The target is a HutD-family protein from Alphaproteobacteria.

Target sequence: MSGLLLRAADRAWTAWKNGGGETATVALFPEGAGLSDFDWRVSIARVDGDGPFSAFPGIDRTLTVLSGGSMALNGHVLTPDSAPFAFDGGEAVQAVVSGGPVHDLNVMTRRGRFTHSVARVRGPVALGGVPAVRLLLALDSGYRGLGVWDALLVGPEEVATVTGDGAGLLVVISGV

Starting nanobody, numbered sequentially along the chain: EVQLVESGGGLVQAGGSLRLSCVASGITSSLNGAAWYRQPPGNERDWVATILFNVPFYADSVKGRFTVSRDNAKNTLYLQMNSLEPEDTATYYCWDQDRQIWGQGTLVTVSS

Structure prediction before any mutation:
């Protein structure tokens, strides 16, 4: 397996000031960027209860529920079975959590610099043949060499194959 | 721009066969990773088969009955479906892993 393996067990989680959840960065660009100057960022959050999301002006965002109960974003209900949900990161969003805490994957790209797509996938994945950053997040233990929420990050000039009958989220990030 | 167009769906009796095609347009390179999914009426989209380069992989429910293949010269992905069962009734979608694009789907109805 080529590419960069990003293990779930290695992630650093940062609690929110309000105590309503925590976030871990999976990957970001450029290295060392903060919340105000990243070009793209992939993160996992645990959301414990209702509340507003931080707004990110100029950011396109896609949120996918990974586990837990349900979360409604301005009334749009998401569960672990829902498709990835794309929205303008700069808009005001009120989240309502039901049925226990939710973990979600966030993919954010700076409008005008990068675009992204997120798809649920099953079975083997080949990553290559296009000038884009690719990230596969494992949702179960069915992928060879990946545990739950491990990720494989593949650069634009790399090719990788992940085998096994796994379920995952495939993130593609392309420069504009 | 890249588009995937599925064709070959239709009504068929149980035990019959159909061949689905997925033609990719606007692509200057081969489909290195491509898959067929299906969505039965009122149900979630489910994985059917994947081809990575030239190595096929199948969901257990279709193994031995379905064959995925490609013609790189035509940028076309195929799904040969034999011994069709009513449970195979679904809209079948082609998916390009590299570009993360879906086709519009082609409906397959298997009658008993």
């Amino acid at each position: 397996m080529s590419g960069l393996l990003l293990r779930a067990a290695d992630r650093a989680w940062t609690a929110w000031k309000n105590g309503g959840g925590e976030t871990a960065t999976v990957a970001l660009f450029p290295e060392g960027a903060g919340l105000s100057d990243f070009d793209w960022r992939v993160s996992i959050a645990r959301v414990d209860g209702d509340g507003p999301f931080s707004a990110f002006p100029g950011i396109d965002r896609t949120l996918t529920v990974l586990s837990g109960g349900s979360m409604a974003l301005n009334g749009h209900v998401l569960t672990p079975d829902s498709a990835p949900f794309a929205f303008d990161g700069g808009e005001a969003v009120q989240a309502v959590v039901s049925g226990g805490p939710v973990h979600d994957l966030n993919v954010m790209t700076r409008r005008g610099r990068f675009t992204h797509s997120v798809a649920r996938v099953r079975g083997p994945v080949a990553l290559g043949g296009v000038p884009a950053v690719r990230l596969l997040l494992a949702l179960d233990s069915g992928y060879r060499g990946l545990g739950v929420w491990d990720a494989l990050l593949v650069g634009p000039e790399e090719v990788a194959t992940v085998t096994g009958d796994g379920a995952g989220l495939l993130v593609v990030i392309s420069g504009v | 721009e890249v588009q995937l167009v599925e064709s070959g769906g239709g009504l068929v009796q149980a035990g019959g066969s159909l061949r689905l095609s997925c033609v990719a347009s606007g692509i200057t390179s081969s489909l290195n990773g491509a898959a067929w999914y299906r969505q039965p009426p009122g149900n979630e989209r489910d994985w059917v088969a994947t081809i990575l380069f030239n190595v096929p992989f199948y969901a257990d429910s279709v193994k031995g009955r379905f064959t995925v293949s490609r013609d790189n010269a035509k940028n076309t992905l195929y799904l040969q479906m034999n011994s069709l069962e009513p449970e195979d009734t679904a809209t079948y979608y082609c998916w390009d892993q590299d570009r993360q694009i879906w086709g519009q789907g082609t409906l397959v109805t298997v009658s008993s």

All structures here are computed, and every statement about binding is a prediction from a modeled interface, not a measurement.

## Round 1: F57E and D98Q

The binder's F57, in CDR2, rests on target P124, and its D98, in CDR3, touches target V130. With both replaced, predicted binding is weaker, and the starting design remains the current lead. The model cannot place this variant reliably, so contacts offer no explanation.

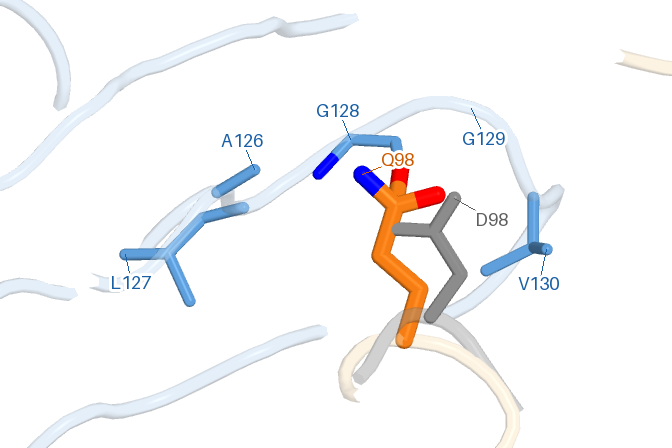
D98Q near target A126 through V130, with the old side chain gray, the new one orange and target residues blue. The close-ups each come from a single predicted structure, whose polar contacts are dashed; the description keeps to bonds found in a majority of the models.

## Round 2: F53T and F57Y

In CDR2, F53 lies against target A126 and V159, and F57 against P124. The predicted effect is positive, and both edits enter the current lead. Y57 keeps P124 and also reaches target T163, while T53 makes no lasting contact and binder L52 loses P124. Tyrosine's extra reach may help, though the edits are not tested separately.

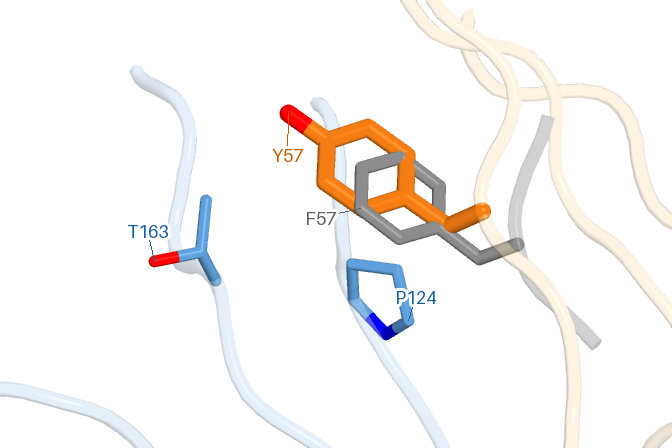
F57Y with target P124 and T163.

## Round 3: N32Y and V55E

CDR1's N32 touches target G128, while CDR2's V55 has no consistent partner. This variant is expected to be a stronger binder and becomes the current lead. Y32 spreads across target A126, L127, G128 and V159, and E55 stays off the target. A broad ring covering this largely nonpolar patch is a plausible reason, but E55 could contribute indirectly.

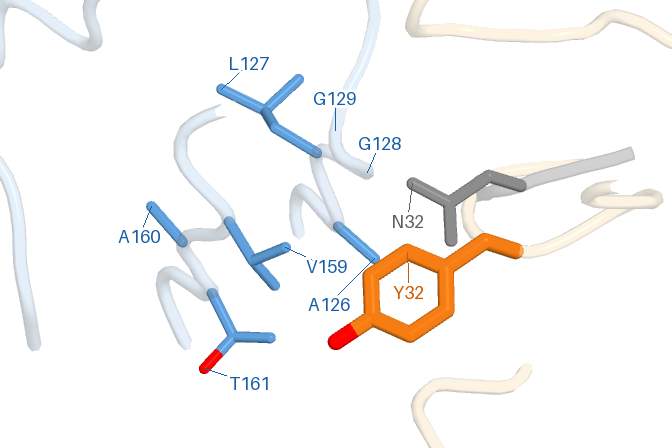
N32Y beside target A126 through G129 and V159 through T161.

## Round 4: Y32G and Q100P

Y32 covers the patch just described. Q100, in CDR3, touches target V172 and hydrogen-bonds to S117 and the L170 backbone. Predicted binding is much weaker, so neither edit is kept. No reliable complex emerges, although glycine removes the ring and proline cannot donate hydrogen bonds, and either could be costly.

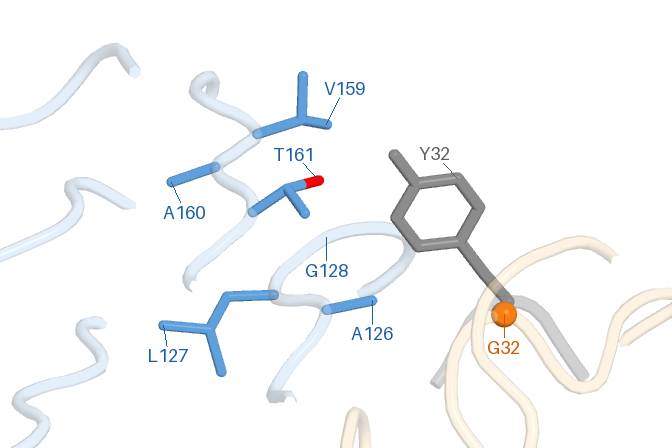
Y32G near target A126 through G128 and V159 through T161.

## Round 5: Y32M and G33A

Y32 spans target A126 through G128 and V159, and its CDR1 neighbor G33 grazes A126. The pair is expected to hurt and is set aside. M32 finds no stable contact, and A33 still only grazes A126. Binder D98 also loses its contact with target L127 and its hydrogen bond to the G128 backbone, suggesting a looser hold on this stretch.

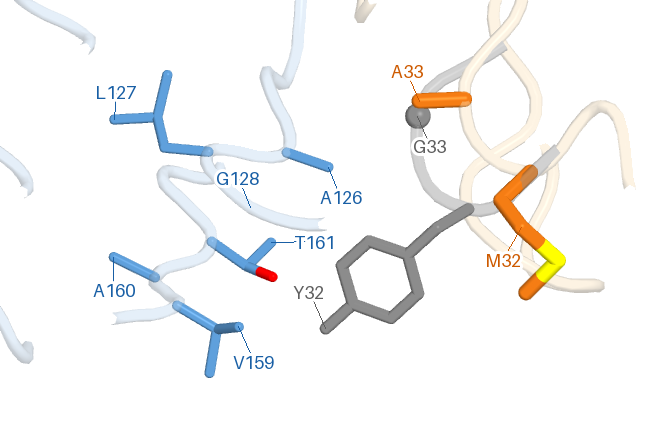
Y32M and G33A near target A126 through G128 and V159 through T161.

## Round 6: G33S and Y57T

The binder's G33 sits at the edge of target A126, and Y57 leans on P124. The predicted effect is strongly negative, and the current lead stands. The modeled placement is too uncertain to show which edit is responsible.

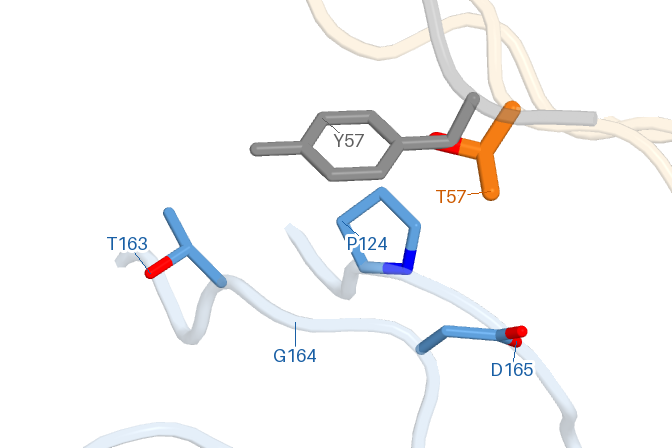
Y57T near target P124 and T163 through D165.

## Round 7: Y32M and G33H

The edits again replace Y32, on the target's A126 to G128 stretch, and G33, just brushing A126. Predicted binding is about the same, so the current lead is retained. M32 again lacks a steady partner, but H33 settles against A126, and binder Q97 and Q100 gain contact with target L170. These gains may offset the missing ring and other lost contacts, so tyrosine at 32 appears replaceable in some settings.

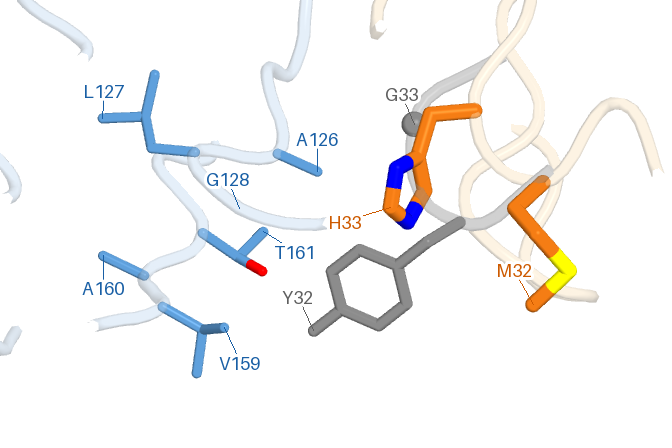
Y32M and G33H beside target A126 through G128 and V159 through T161.

## Round 8: W95M and Q97W

In CDR3, W95 lies over target A119 and V121, while Q97 touches V125 and hydrogen-bonds to the backbone of P124 and A126. The result is expected to be a much weaker binder and is dropped. M95 only skims A119. W97 touches P124 through A126 and L170 but makes neither hydrogen bond. Its added bulk probably cannot repay the loss of those bonds together with the cover over V121.

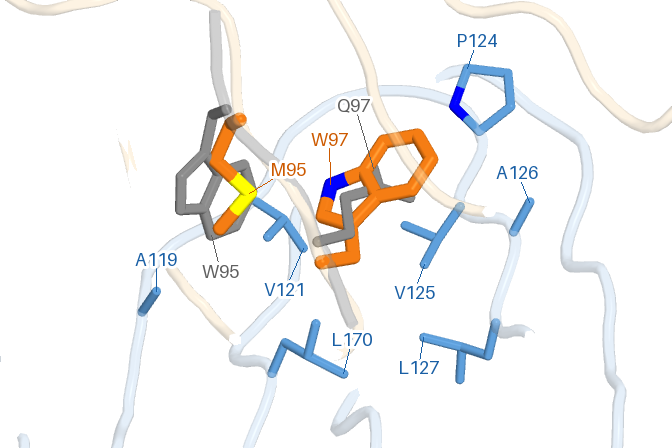
W95M and Q97W among target A119, V121, P124 through L127 and L170.

## Round 9: G33A and N54D

G33 has only glancing contact with target A126, and CDR2's N54 has no regular partner. These edits are expected to hurt badly and are not carried forward. The new side chains engage the target no more than the old ones, but binder Y32 loses target L127 and V159, and binder D98 loses L127. A shift in the loops is possible, though the contacts do not explain the size of the drop.

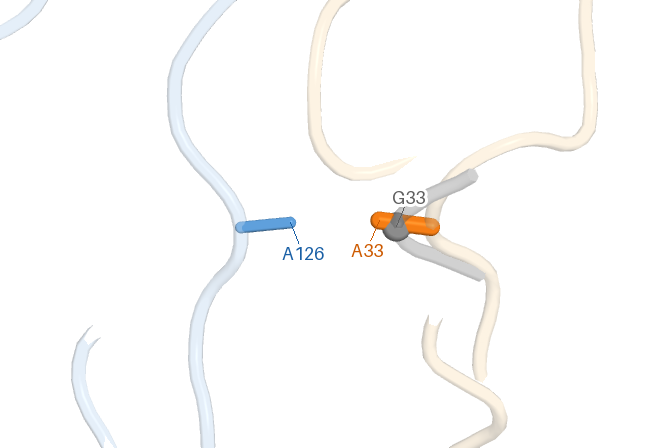
G33A next to target A126.

## Round 10: D98L

In the current lead, D98 touches target L127, G128 and V130, hydrogen-bonds to the G128 backbone and forms a salt bridge with R134. Predicted binding is far weaker with leucine, and the edit is discarded. L98 retains only G128, and binder Y32 slips off L127 and V159. Despite the nonpolar neighbors, this position seems to need a polar tip, which leucine lacks.

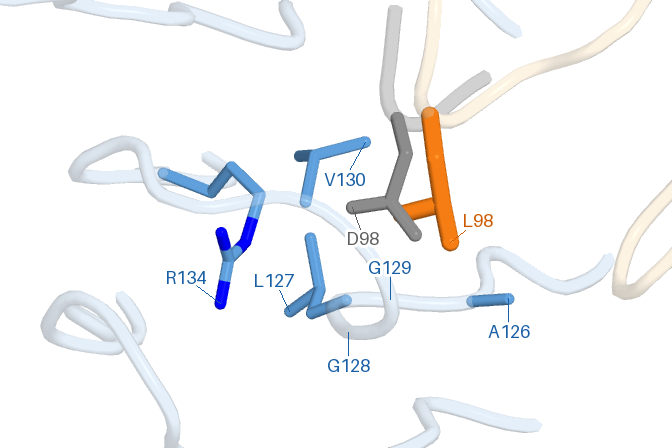
D98L with target A126 through V130 and R134.

## Round 11: G33V and D98N

G33 brushes target A126, while D98 links the target's G128 backbone and R134. The predicted effect is negative, leaving the current lead in place. N98 preserves aspartate's contacts, with a hydrogen bond to R134 replacing the salt bridge. V33 has no stable partner, and binder Y32 again loses L127 and V159. Either the lost charge or a disturbed CDR1 could be responsible.

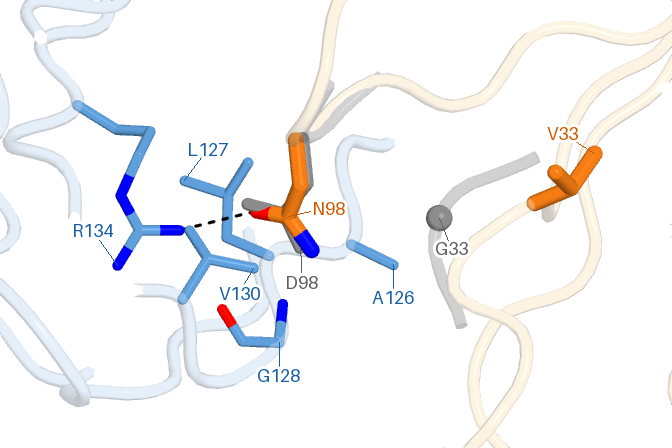
G33V and D98N near target A126 through G128, V130 and R134.

## Round 12: L52F and Y57R

CDR2's L52 contacts target P124, A126 and T161, and Y57 shares P124. This design is expected to be a far weaker binder and is not kept. F52 adds target T163 and R57 still touches P124, while framework W47 loses target D165. Larger side chains may crowd the interface here, but the contacts give no clear cause.

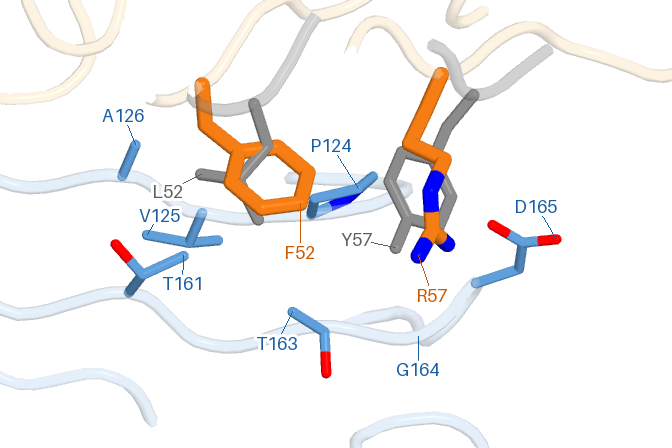
L52F and Y57R beside target P124 through A126, T161 and T163 through D165.

## Round 13: G33P and R99S

Both old residues are peripheral, with G33 skimming target A126 and CDR3's R99 skimming V130. Predicted binding is much weaker, and the current lead is unchanged. The model finds no dependable arrangement. Proline could distort CDR1, but its effect cannot be separated from that of R99S.

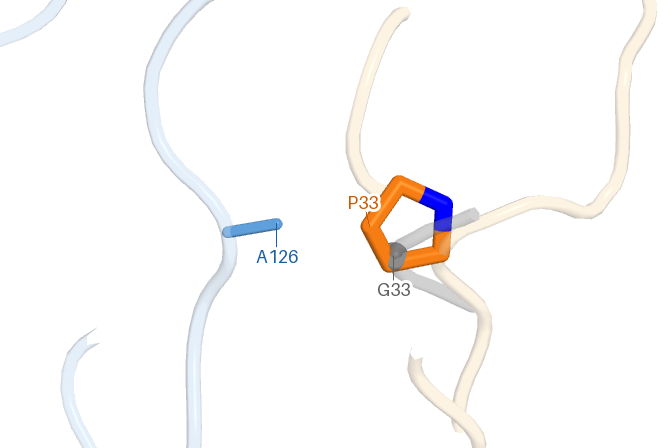
G33P near target A126.

## Round 14: L52T and Y57E

L52 sits against target P124, A126 and T161, with Y57 also on P124. The pair is expected to help greatly and gives a new current lead. T52 lines P124, V125 and A126. E57 touches target G123, P124 and D165, despite sharing a negative charge with D165.

Binder G33 now forms a backbone-to-backbone hydrogen bond with A126. Binder T50 bonds to the target's R122 backbone as framework Y37 lets go of it, and W47 loses G123 and D165. Smaller side chains may let the binder settle closer to the target's backbone, though neither edit can be credited alone.

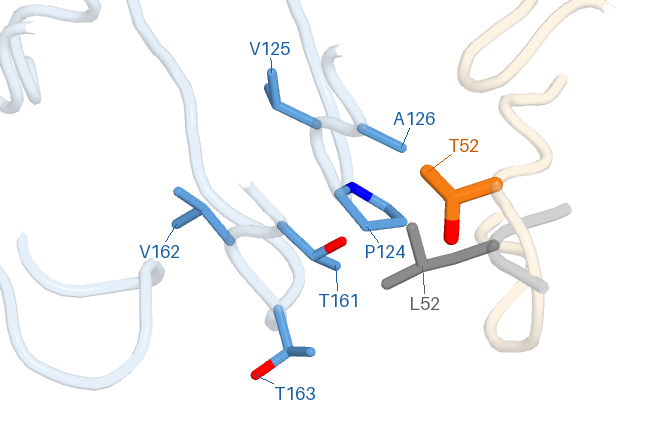
L52T alongside target P124 through A126 and T161 through T163.

## Round 15: D98Q

D98 still touches target L127, G128 and V130, with its hydrogen bond to the G128 backbone and salt bridge to R134. With glutamine, predicted binding is stronger, and the edit joins the current lead. Q98 keeps the same partners and hydrogen-bonds to R134, while binder Q100 loses target V172. Charge therefore seems dispensable here, and the longer amide may fit more comfortably.

Both E57 and Q98 were in the variant predicted to be weaker in round 1, which suggests that their value depends on the surrounding residues.

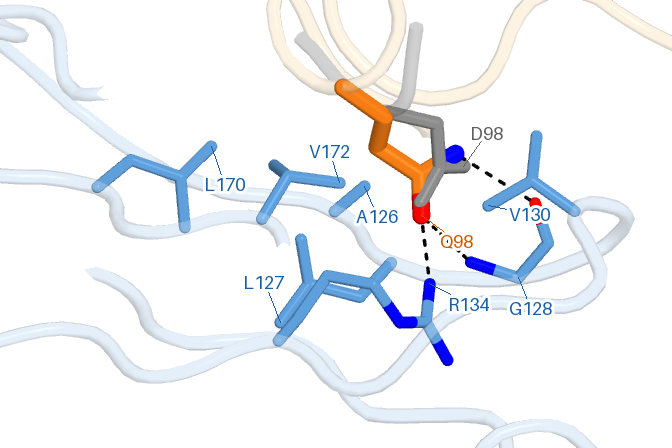
D98Q among target A126 through G128, V130, R134, L170 and V172.

## Round 16: Y32W

Y32 now lies along target A126 through G129. The predicted effect is neutral, so tyrosine stays. W32 trades G129 for V159 and adds a hydrogen bond to the G128 backbone. Either ring appears to cover this patch adequately.

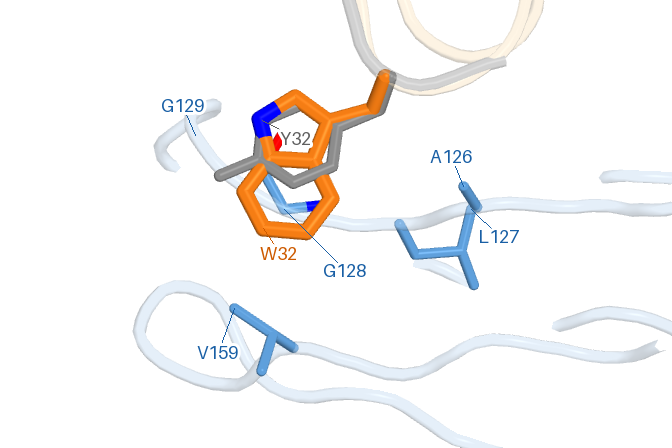
Y32W against target A126 through G129 and V159.

## What the predictions favor

The best design is the one from round 15, carrying N32Y, L52T, F53T, V55E, F57E and D98Q. Its modeled interface is confident, and it is expected to be a much stronger binder than the start.

Final sequence: EVQLVESGGGLVQAGGSLRLSCVASGITSSLYGAAWYRQPPGNERDWVATITTNEPEYADSVKGRFTVSRDNAKNTLYLQMNSLEPEDTATYYCWDQQRQIWGQGTLVTVSS

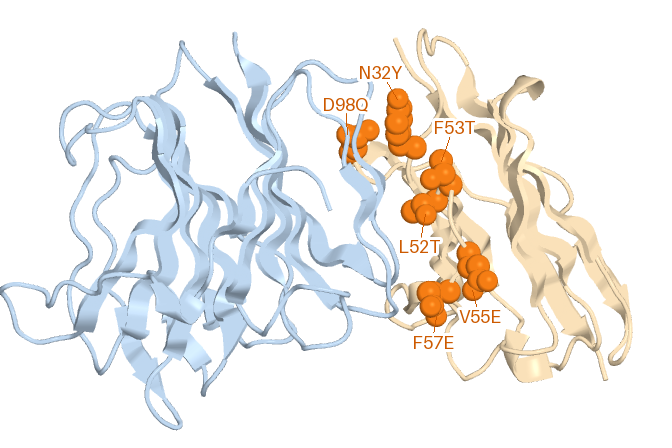
The whole final complex, with the target pale blue, the binder pale orange and side chains that differ from the start as orange spheres.

The predictions favor a binder that follows the target from S117 to V130 and hydrogen-bonds to its exposed backbone. In CDR3, that means glutamines: Q97 for target P124 and A126, Q98 for G128 and the R134 side chain, and Q100 for V118, L170 and the nearby S117. Binder T50 and S29 add backbone bonds to target R122 and G129.

Rings supply the broad surfaces, with binder W95 over target A119 and V121, W47 against R122, and tyrosine or tryptophan at 32 along A126 to G128. Around target P124, the favored CDR2 combination is a compact T52 with E57.

The predictions disfavor leucine at binder position 98, the bulky F52 and R57 pair, and replacing W95 and Q97 together with methionine and tryptophan. Glycine is the safest choice at 33, since no variant replacing it improves predicted binding, although each also carries another edit. Extra contacts alone are a poor guide, and designs that give up polar bonds for nonpolar bulk fare badly in these models.